Scientist: The target is a thioredoxin-like fold domain-containing protein from Alphaproteobacteria: MGNFLKSASLSIILLFSVATSQAAELLMFEHVGCVVCKKFKAEMLPKYLTSKYAKEMPIRSIVAGDDAAYEGITLKSYPFYYSPTFILVEDNKELVRIRGFGGEELFWQQIANIYANHKHKFKS

The starting nanobody, numbered sequentially along its chain, is: EVQLVESGGGLVQAGGSLRLSCAASGSISSIDIMGWYRQAPGKQRVVVASIFSDGTAEYSNSVKGRFTISRDNAKNTVYLQMNSLKPEDTAVYYCWLFLRNRPFYWGQGTQVTVSS

Predicted complex (target, then binder):
């Protein structure tokens, strides 16, 4: 009965965490319970994450009250007047912001604009 | 750091079922969104399904009605139940996470092959 030496192939699961050290980040500032923020996360965020923009402008969210999440970042003004507010940061300084989420078509136009104007900073 | 361990892929005949799972471990506070992407040969990686911590789920049109995403918040694990599989579902399936205040994370993927 059976060759004991028939071993199942051991799948090598390569685990990695991507801790980006890129200078640019797209910060999504939001309030708890923000309906528009949930709509963005449901409809837009998964598409953004697979786009070329997410590699050069990685996105993370910051909820109002969590001031430590953006400590050391110089913003031009208070980021929570509109929820969501998206702020492109490079070298810990705000470059530009998008106030609100007006739908997928508009968001892509805004992101493409930001990318075109700042893409020379994303090439590392 | 965060680690993702995917399992459940394999070869299955059309009309069959598979269940994928992905467990997240490491320095995890709370996970906002968990989900799945897939990349078919020669094609771009596309969204399959995502699920919020409150259980709200979203599906691409191509899998709606056939696939079910679920999550176990206590285990930081996301599942994808894939029923009525078709050859066009053949792809590498990637688990991903979205955490507050952190970049998104994704796994190495698990192969799903649906033979006709």
């Amino acid at each position: 009965m059976g060759n004991f030496l028939k071993s199942a192939s051991l799948s090598i699961i390569l685990l990695f965490s991507v801790a980006t050290s890129q200078a640019a980040e797209l910060l999504m500032f939001e309030h708890v319970g923000c309906v528009v923020c949930k709509k963005f996360k449901a409809e837009m965020l998964p598409k953004y994450l697979t786009s070329k923009y997410a590699k050069e402008m990685p996105i993370r969210s910051i909820v109002a009250g969590d001031d430590a999440a953006y400590e050391g970042i110089t913003l031009k003004s208070y980021p929570f007047y509109y929820s969501p507010t998206f702020i492109l940061v490079e070298d810990n300084k705000e470059l530009v912001r998008i106030r609100g989420f007006g739908g997928e078509e508009l968001f892509w136009q805004q992101i493409a604009n930001i990318y075109a104007n700042h893409k020379h900073k994303f090439k590392s | 750091e965060v680690q993702l361990v995917e399992s459940g892929g394999g070869l299955v005949q059309a009309g069959g079922s598979l269940r994928l799972s992905c467990a997240a471990s490491g320095s995890i506070s709370s996970i906002d969104i968990m989900g799945w992407y897939r990349q078919a040969p020669g094609k771009q990686r596309v969204v399959v399904a995502s699920i919020f911590s409150d259980g709200t789920a979203e599906y691409s049109n191509s899998v709606k009605g056939r696939f079910t995403i679920s999550r176990d918040n206590a285990k930081n694990t996301v599942y994808l139940q894939m029923n009525s599989l078709k050859p066009e579902d053949t792809a590498v399936y990637y688990c991903w996470l979205f955490l507050r205040n952190r970049p998104f994370y994704w796994g190495q993927g698990t192969q799903v092959t649906v033979s006709s």

Colleague: The structures, and the effects judged at their binding interfaces, are computational predictions rather than measurements.

Scientist: Does R100T, in the binder's CDR3, leave binding intact?

Colleague: No, it is predicted to impair binding. Arg100 rests against the target's Val63. With the shorter threonine, the model finds no reliable placement for the binder, so the cause is uncertain. The starting design remains the running best.

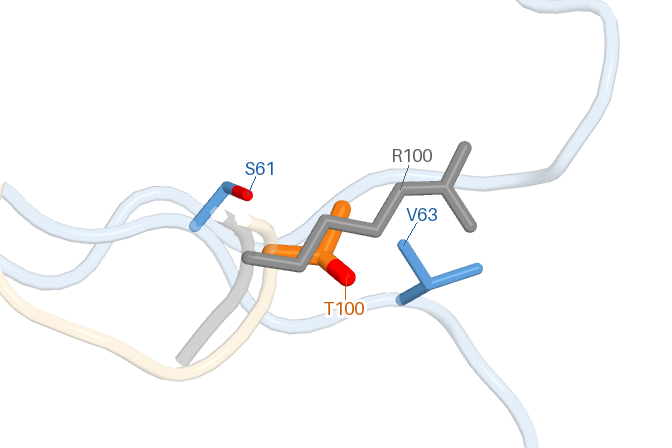
R100T is shown with the old side chain in gray, the new one in orange, and target residues Ser61 and Val63 in blue. Only one of the repeated predictions is pictured each time, with dashes for its possible hydrogen bonds; some don't hold up in repeat predictions, and the text doesn't count them.

Scientist: Give me a call on its neighbour, N101Y: keep, cut, or indifferent?

Colleague: Cut; predicted binding worsens. Asn101 makes a backbone-to-backbone hydrogen bond with the target's Ser61, hydrogen-bonds to its Asp66 and touches its Ala69. A bulky ring may not fit there, though the mutant's structure is too uncertain to tell.

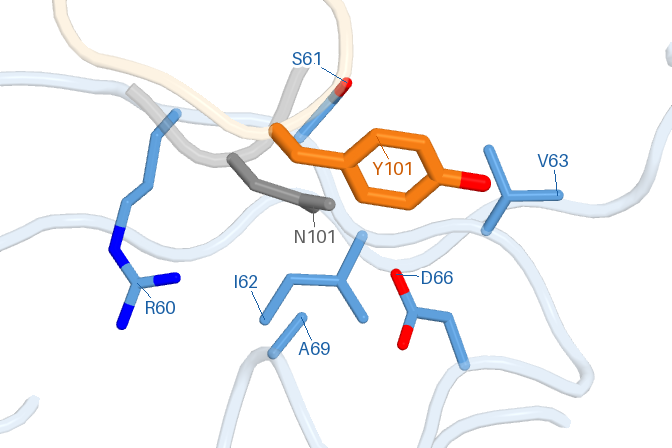
N101Y is shown with target residues Arg60, Ser61, Val63, Asp66 and Ala69.

Scientist: Does F98L, also in CDR3, strengthen binding to the target?

Colleague: No, binding is predicted to get weaker. Phe98 lies across the target's Leu45, Ile59, Arg60 and Ser61, bridging a helix and a strand. Leucine yields no dependable pose. It is still hydrophobic, but perhaps too small to span that surface.

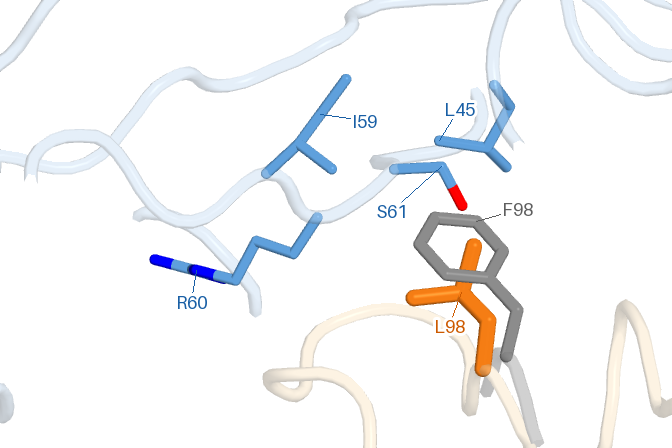
F98L is shown with target residues Leu45, Ile59, Arg60 and Ser61.

Scientist: What's the verdict on P103G, further along that loop?

Colleague: Strongly favourable: predicted binding improves greatly, and this becomes the running best. Proline only grazes the target's Ile59, and glycine only grazes Ile59 and Arg60, but the binder shifts position. Its Arg100 gains a salt bridge to target Asp66, while its Asn101 settles against Asp66 and gains a backbone hydrogen bond to target Arg60. Removing proline's rigid ring probably frees the loop to fit along the target's strand.

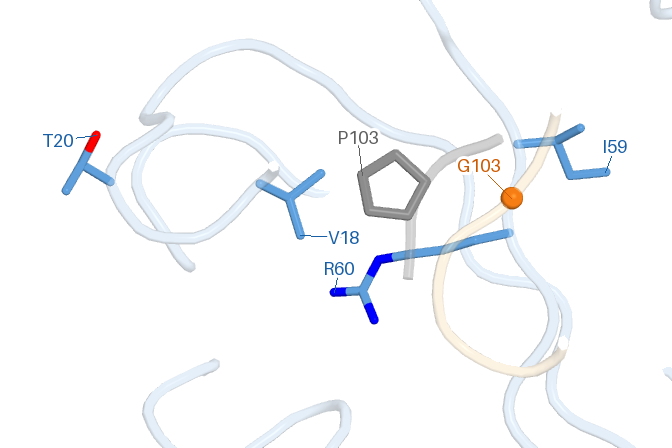
P103G is shown with target residues Val18, Thr20, Ile59 and Arg60.

Scientist: On that background, does N101T leave binding intact?

Colleague: No, it severely impairs predicted binding. Threonine retains the hydrogen bonds to the target's Arg60, Ser61 and Asp66, and the contact with Ala69. It stops packing against Asp66, however, and the binder's Arg100 loses its salt bridge. Branching next to the backbone may suit this loop poorly, but the contacts don't fully explain so large a drop.

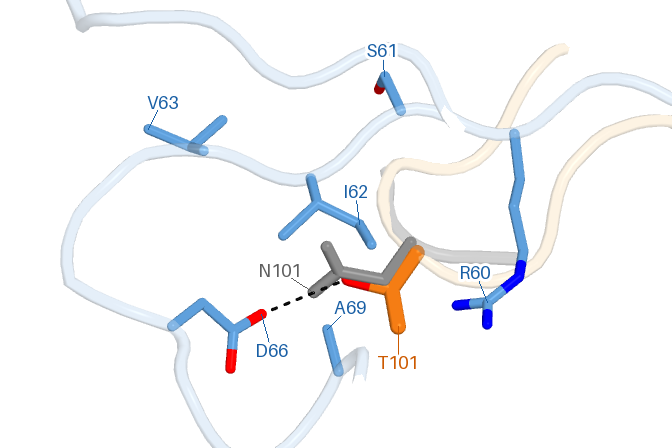
N101T is shown with target residues Arg60, Ser61, Val63, Asp66 and Ala69.

Scientist: Take R100T again, now with Gly103 in the binder: keep, cut, or indifferent?

Colleague: Keep; predicted binding improves, and it joins the running best. Threonine gives up arginine's packing on target Val63 and its salt bridge to Asp66, merely brushing Ser61 and Val63. Elsewhere, the binder's Arg45, Phe104 and Trp106 gain contacts with the target's Thr50, Ile59 and Leu49, respectively. That packing seems to outweigh the lost charge pair. The same mutation hurts when Pro103 is present, so its effect depends on the rest of the loop.

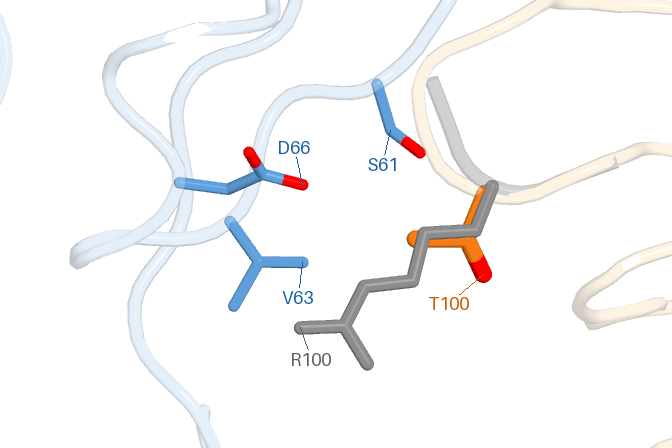
R100T is shown with target residues Ser61, Val63 and Asp66.

Scientist: Does F98I strengthen binding?

Colleague: No, modelled binding gets much weaker. Phenylalanine still covers the target's Leu45 and Ile59 through Ser61, whereas the isoleucine mutant cannot be placed with confidence. Together with the leucine result, this suggests that the patch needs a broad, flat ring.

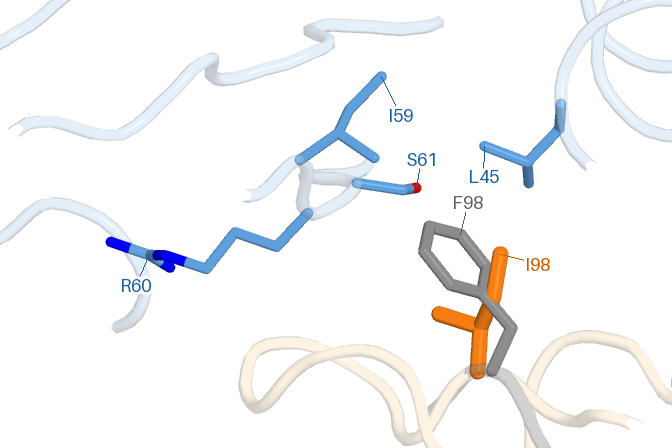
F98I is shown with target residues Leu45, Ile59, Arg60 and Ser61.

Scientist: What's the verdict on N101G?

Colleague: Unfavourable, with weaker predicted binding. Glycine preserves the backbone hydrogen bonds to the target's Arg60 and Ser61, but loses the bond to Asp66 and the contact with Ala69. The binder's Arg45 also leaves target Thr50. Since tyrosine and threonine fall short too, asparagine's particular shape and polarity both appear to matter.

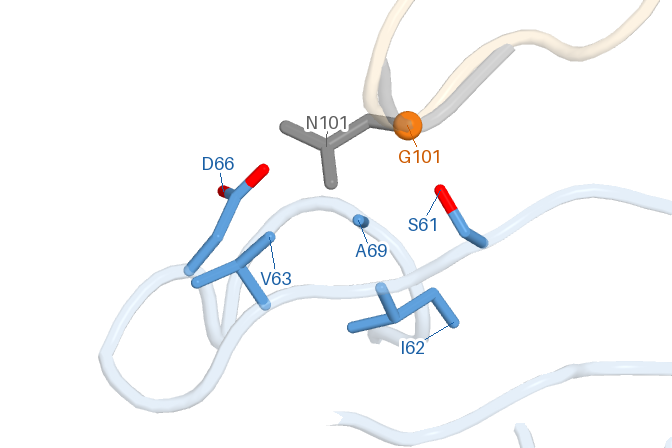
N101G is shown with target residues Ser61, Val63, Asp66 and Ala69.

Scientist: Does T100N leave binding intact?

Colleague: No, it is expected to impair binding. Threonine lightly touches the target's Ser61 and Val63, while asparagine reaches only Ser61. Threonine's methyl group may be a better neighbour for the nonpolar valine, although the contact is faint.

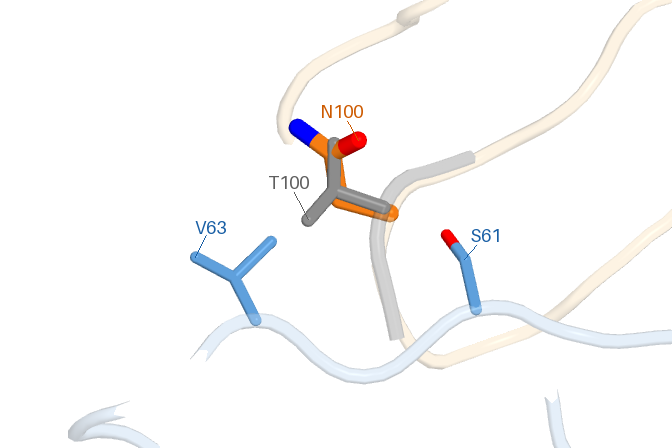
T100N is shown with target residues Ser61 and Val63.

Scientist: And your call on T100D: keep, cut, or indifferent?

Colleague: Cut; computed binding worsens. Aspartate likewise skims the target's Ser61 and loses Val63. Its negative charge could also be unwelcome near target Asp66, but neutral asparagine falls short too, so charge cannot be the whole explanation. The binder keeps Thr100.

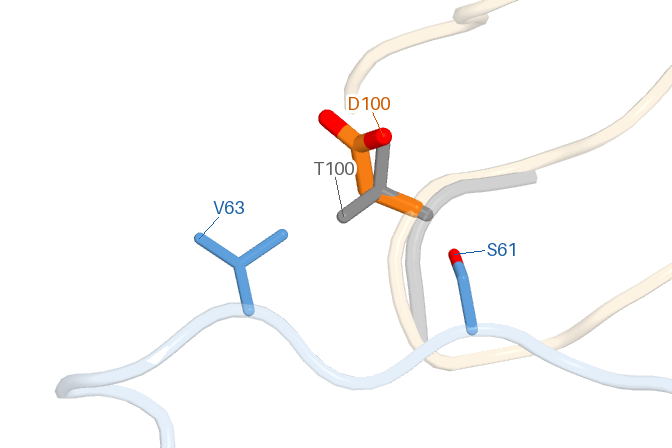
T100D is shown with target residues Ser61 and Val63.

Scientist: Does I33L, in CDR1, strengthen binding?

Colleague: Yes, it strengthens predicted binding and enters the running best. Both side chains lean on the target's Lys41, so the differences lie elsewhere. In the binder's framework, Tyr37 gains contact with target Leu49, Arg45 hydrogen-bonds to that leucine's backbone, and Val47 meets target Thr50. The binder's Asp32 also no longer sits near the like-charged target Glu30. Moving the side chain's branch point outward may let the binder seat better against the helix.

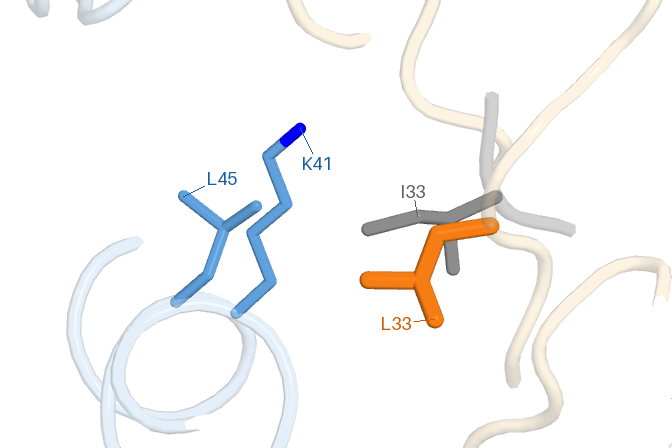
I33L is shown with target residues Lys41 and Leu45.

Scientist: What's the verdict on F104W, in CDR3?

Colleague: Unfavourable: binding is predicted to weaken. Phe104 nestles among the target's Leu45, Leu49 and Ile59. Tryptophan keeps Leu49 and reaches Ala54, but loses the others. The binder also loses Arg45's hydrogen bond, Val47's contact with target Thr50 and Trp106's with target Leu49. The larger ring probably fits this hydrophobic patch poorly and disturbs its neighbours.

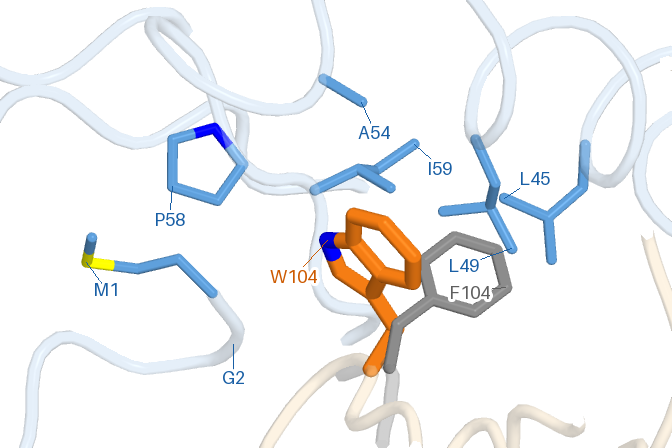
F104W is shown with target residues Leu45, Leu49, Ala54 and Ile59.

Scientist: Does F52Y, in CDR2, leave binding intact?

Colleague: No, predicted binding falls sharply. Phe52 sits on the target's helix at Lys38, Lys41 and Ala42. Tyrosine holds the lysines but loses Ala42, and the binder's Asp32 is back near target Glu30. A surface of lysine carbon chains and an alanine methyl may offer the added hydroxyl neither room nor a partner.

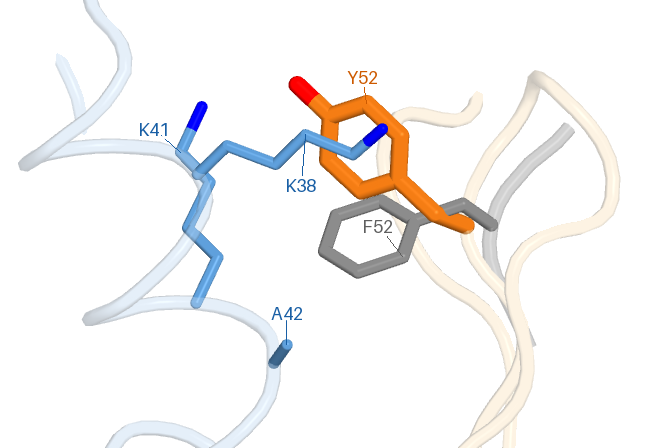
F52Y is shown with target residues Lys38, Lys41 and Ala42.

Scientist: Give me a call on F104M: keep, cut, or indifferent?

Colleague: Cut; modelled binding worsens. Methionine retains the target's Leu49 but loses Leu45 and Ile59, as tryptophan does. The binder's Arg45 loses its hold on target Leu49 and Thr50, and its Tyr37 trades Leu49 for a hydrogen bond to the backbone of target Pro46. Its Asp32 presses on target Lys41 but approaches Glu30. Phenylalanine's shape seems to fill the patch better than either a larger ring or a flexible chain.

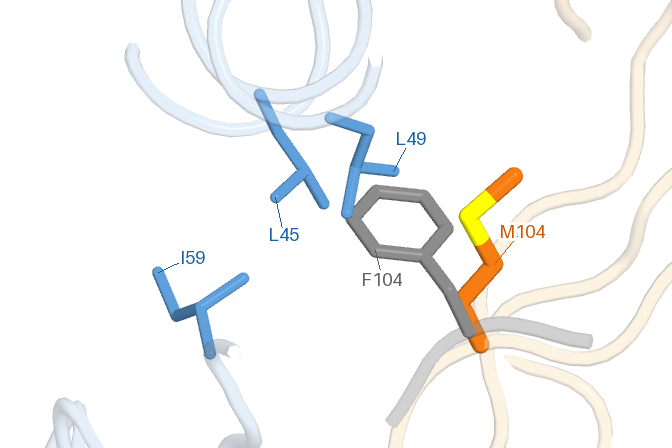
F104M is shown with target residues Leu45, Leu49 and Ile59.

Scientist: Does R102W, in CDR3, strengthen binding?

Colleague: No, predicted binding stays about the same, so the running best keeps arginine. Either residue hardly reaches the target's Arg60, which may be why so different a side chain matters so little. The binder's Val47 loses contact with target Thr50 at no evident cost.

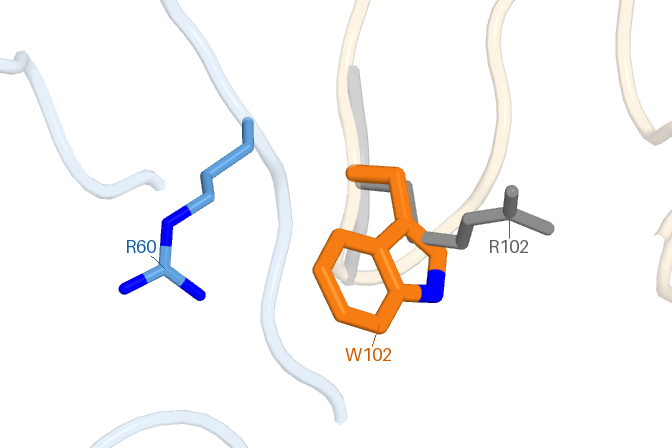
R102W is shown with target residue Arg60.

Scientist: What's the verdict on E58D, in CDR2?

Colleague: Neutral. Computed binding is essentially unchanged, and the mutation isn't carried forward. Both acids only skim the target's Ala42, so shortening this peripheral side chain plausibly costs little. The binder's Asp32 gains packing against target Lys41 without a clear benefit.

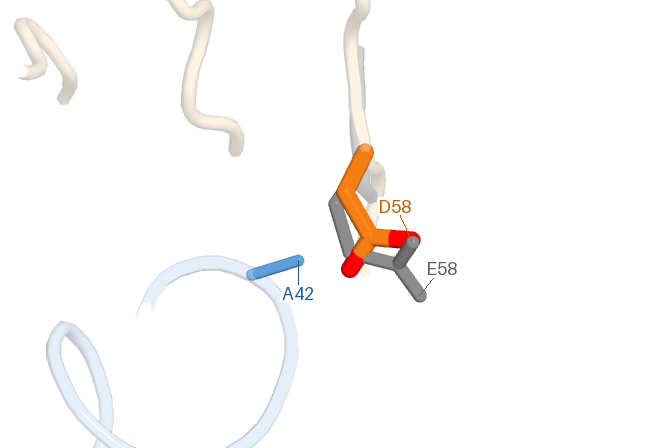
E58D is shown with target residue Ala42.

Scientist: Does S50T, also in CDR2, leave binding intact?

Colleague: No, it is predicted to impair binding badly. Serine lightly touches the target's Ala42 and Pro46, and threonine only Pro46. The framework contacts gained with I33L disappear, and the binder's Asp32 nears target Glu30 again. New packing of Asp32 on target Lys41, and a hydrogen bond from binder Asn101 to the backbone of target Val63, don't compensate. The extra methyl may nudge the binder out of its seat on the helix.

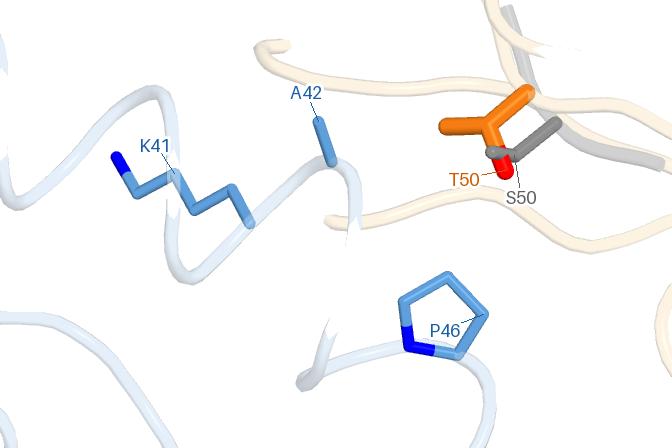
S50T is shown with target residues Lys41, Ala42 and Pro46.

Scientist: Which design comes out best overall?

Colleague: The I33L/R100T/P103G mutant, which is predicted to bind far better than the start and has a confidently modelled interface. Its sequence is: EVQLVESGGGLVQAGGSLRLSCAASGSISSIDLMGWYRQAPGKQRVVVASIFSDGTAEYSNSVKGRFTISRDNAKNTVYLQMNSLKPEDTAVYYCWLFLTNRGFYWGQGTQVTVSS

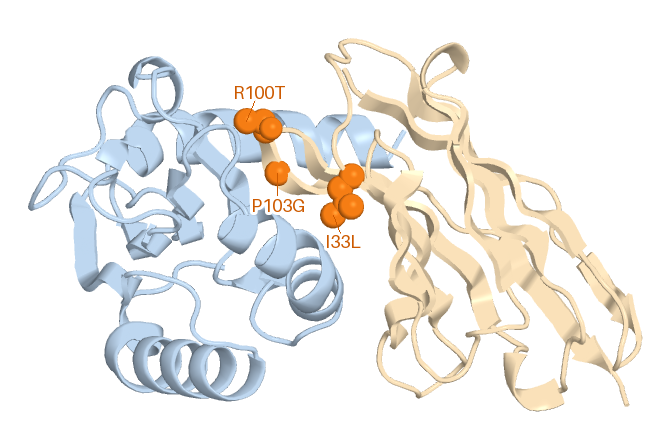
The whole final complex is shown with the target in pale blue, the binder in pale orange and the I33L/R100T/P103G side chains as orange spheres.

Scientist: So what does this target want from a binder?

Colleague: The predictions favour closely fitted hydrophobic packing, with phenylalanine at binder positions 52, 98 and 104. Phe52 covers the target's helix around Ala42, Phe98 bridges helix and strand, and Phe104 fills the target's Leu45, Leu49 and Ile59 patch. The binder's Tyr37, Arg45, Val47, Trp96 and Trp106 extend the contact over the target's Pro46 to Thr50 stretch.

For polar contacts, they favour binder Asn101 bonding to the target's strand and Asp66. The binder's Asp32 and Asp54 pair with target Lys41 and Lys38, although no mutant tests those acids directly. Good seating appears to come from leucine at binder position 33, a small serine at 50, glycine at 103 and, given that glycine, threonine at 100. Positions 58 and 102 tolerate the changes tried.

The predictions argue against aliphatic replacements for the binder's Phe98, tryptophan or methionine at 104, replacing Asn101, asparagine or aspartate at 100, and proline at 103. Poses that bring binder Asp32 near target Glu30 also tend to fare worse. Against the helix, even an added hydroxyl at binder position 52 or a methyl at 50 is predicted to be very costly.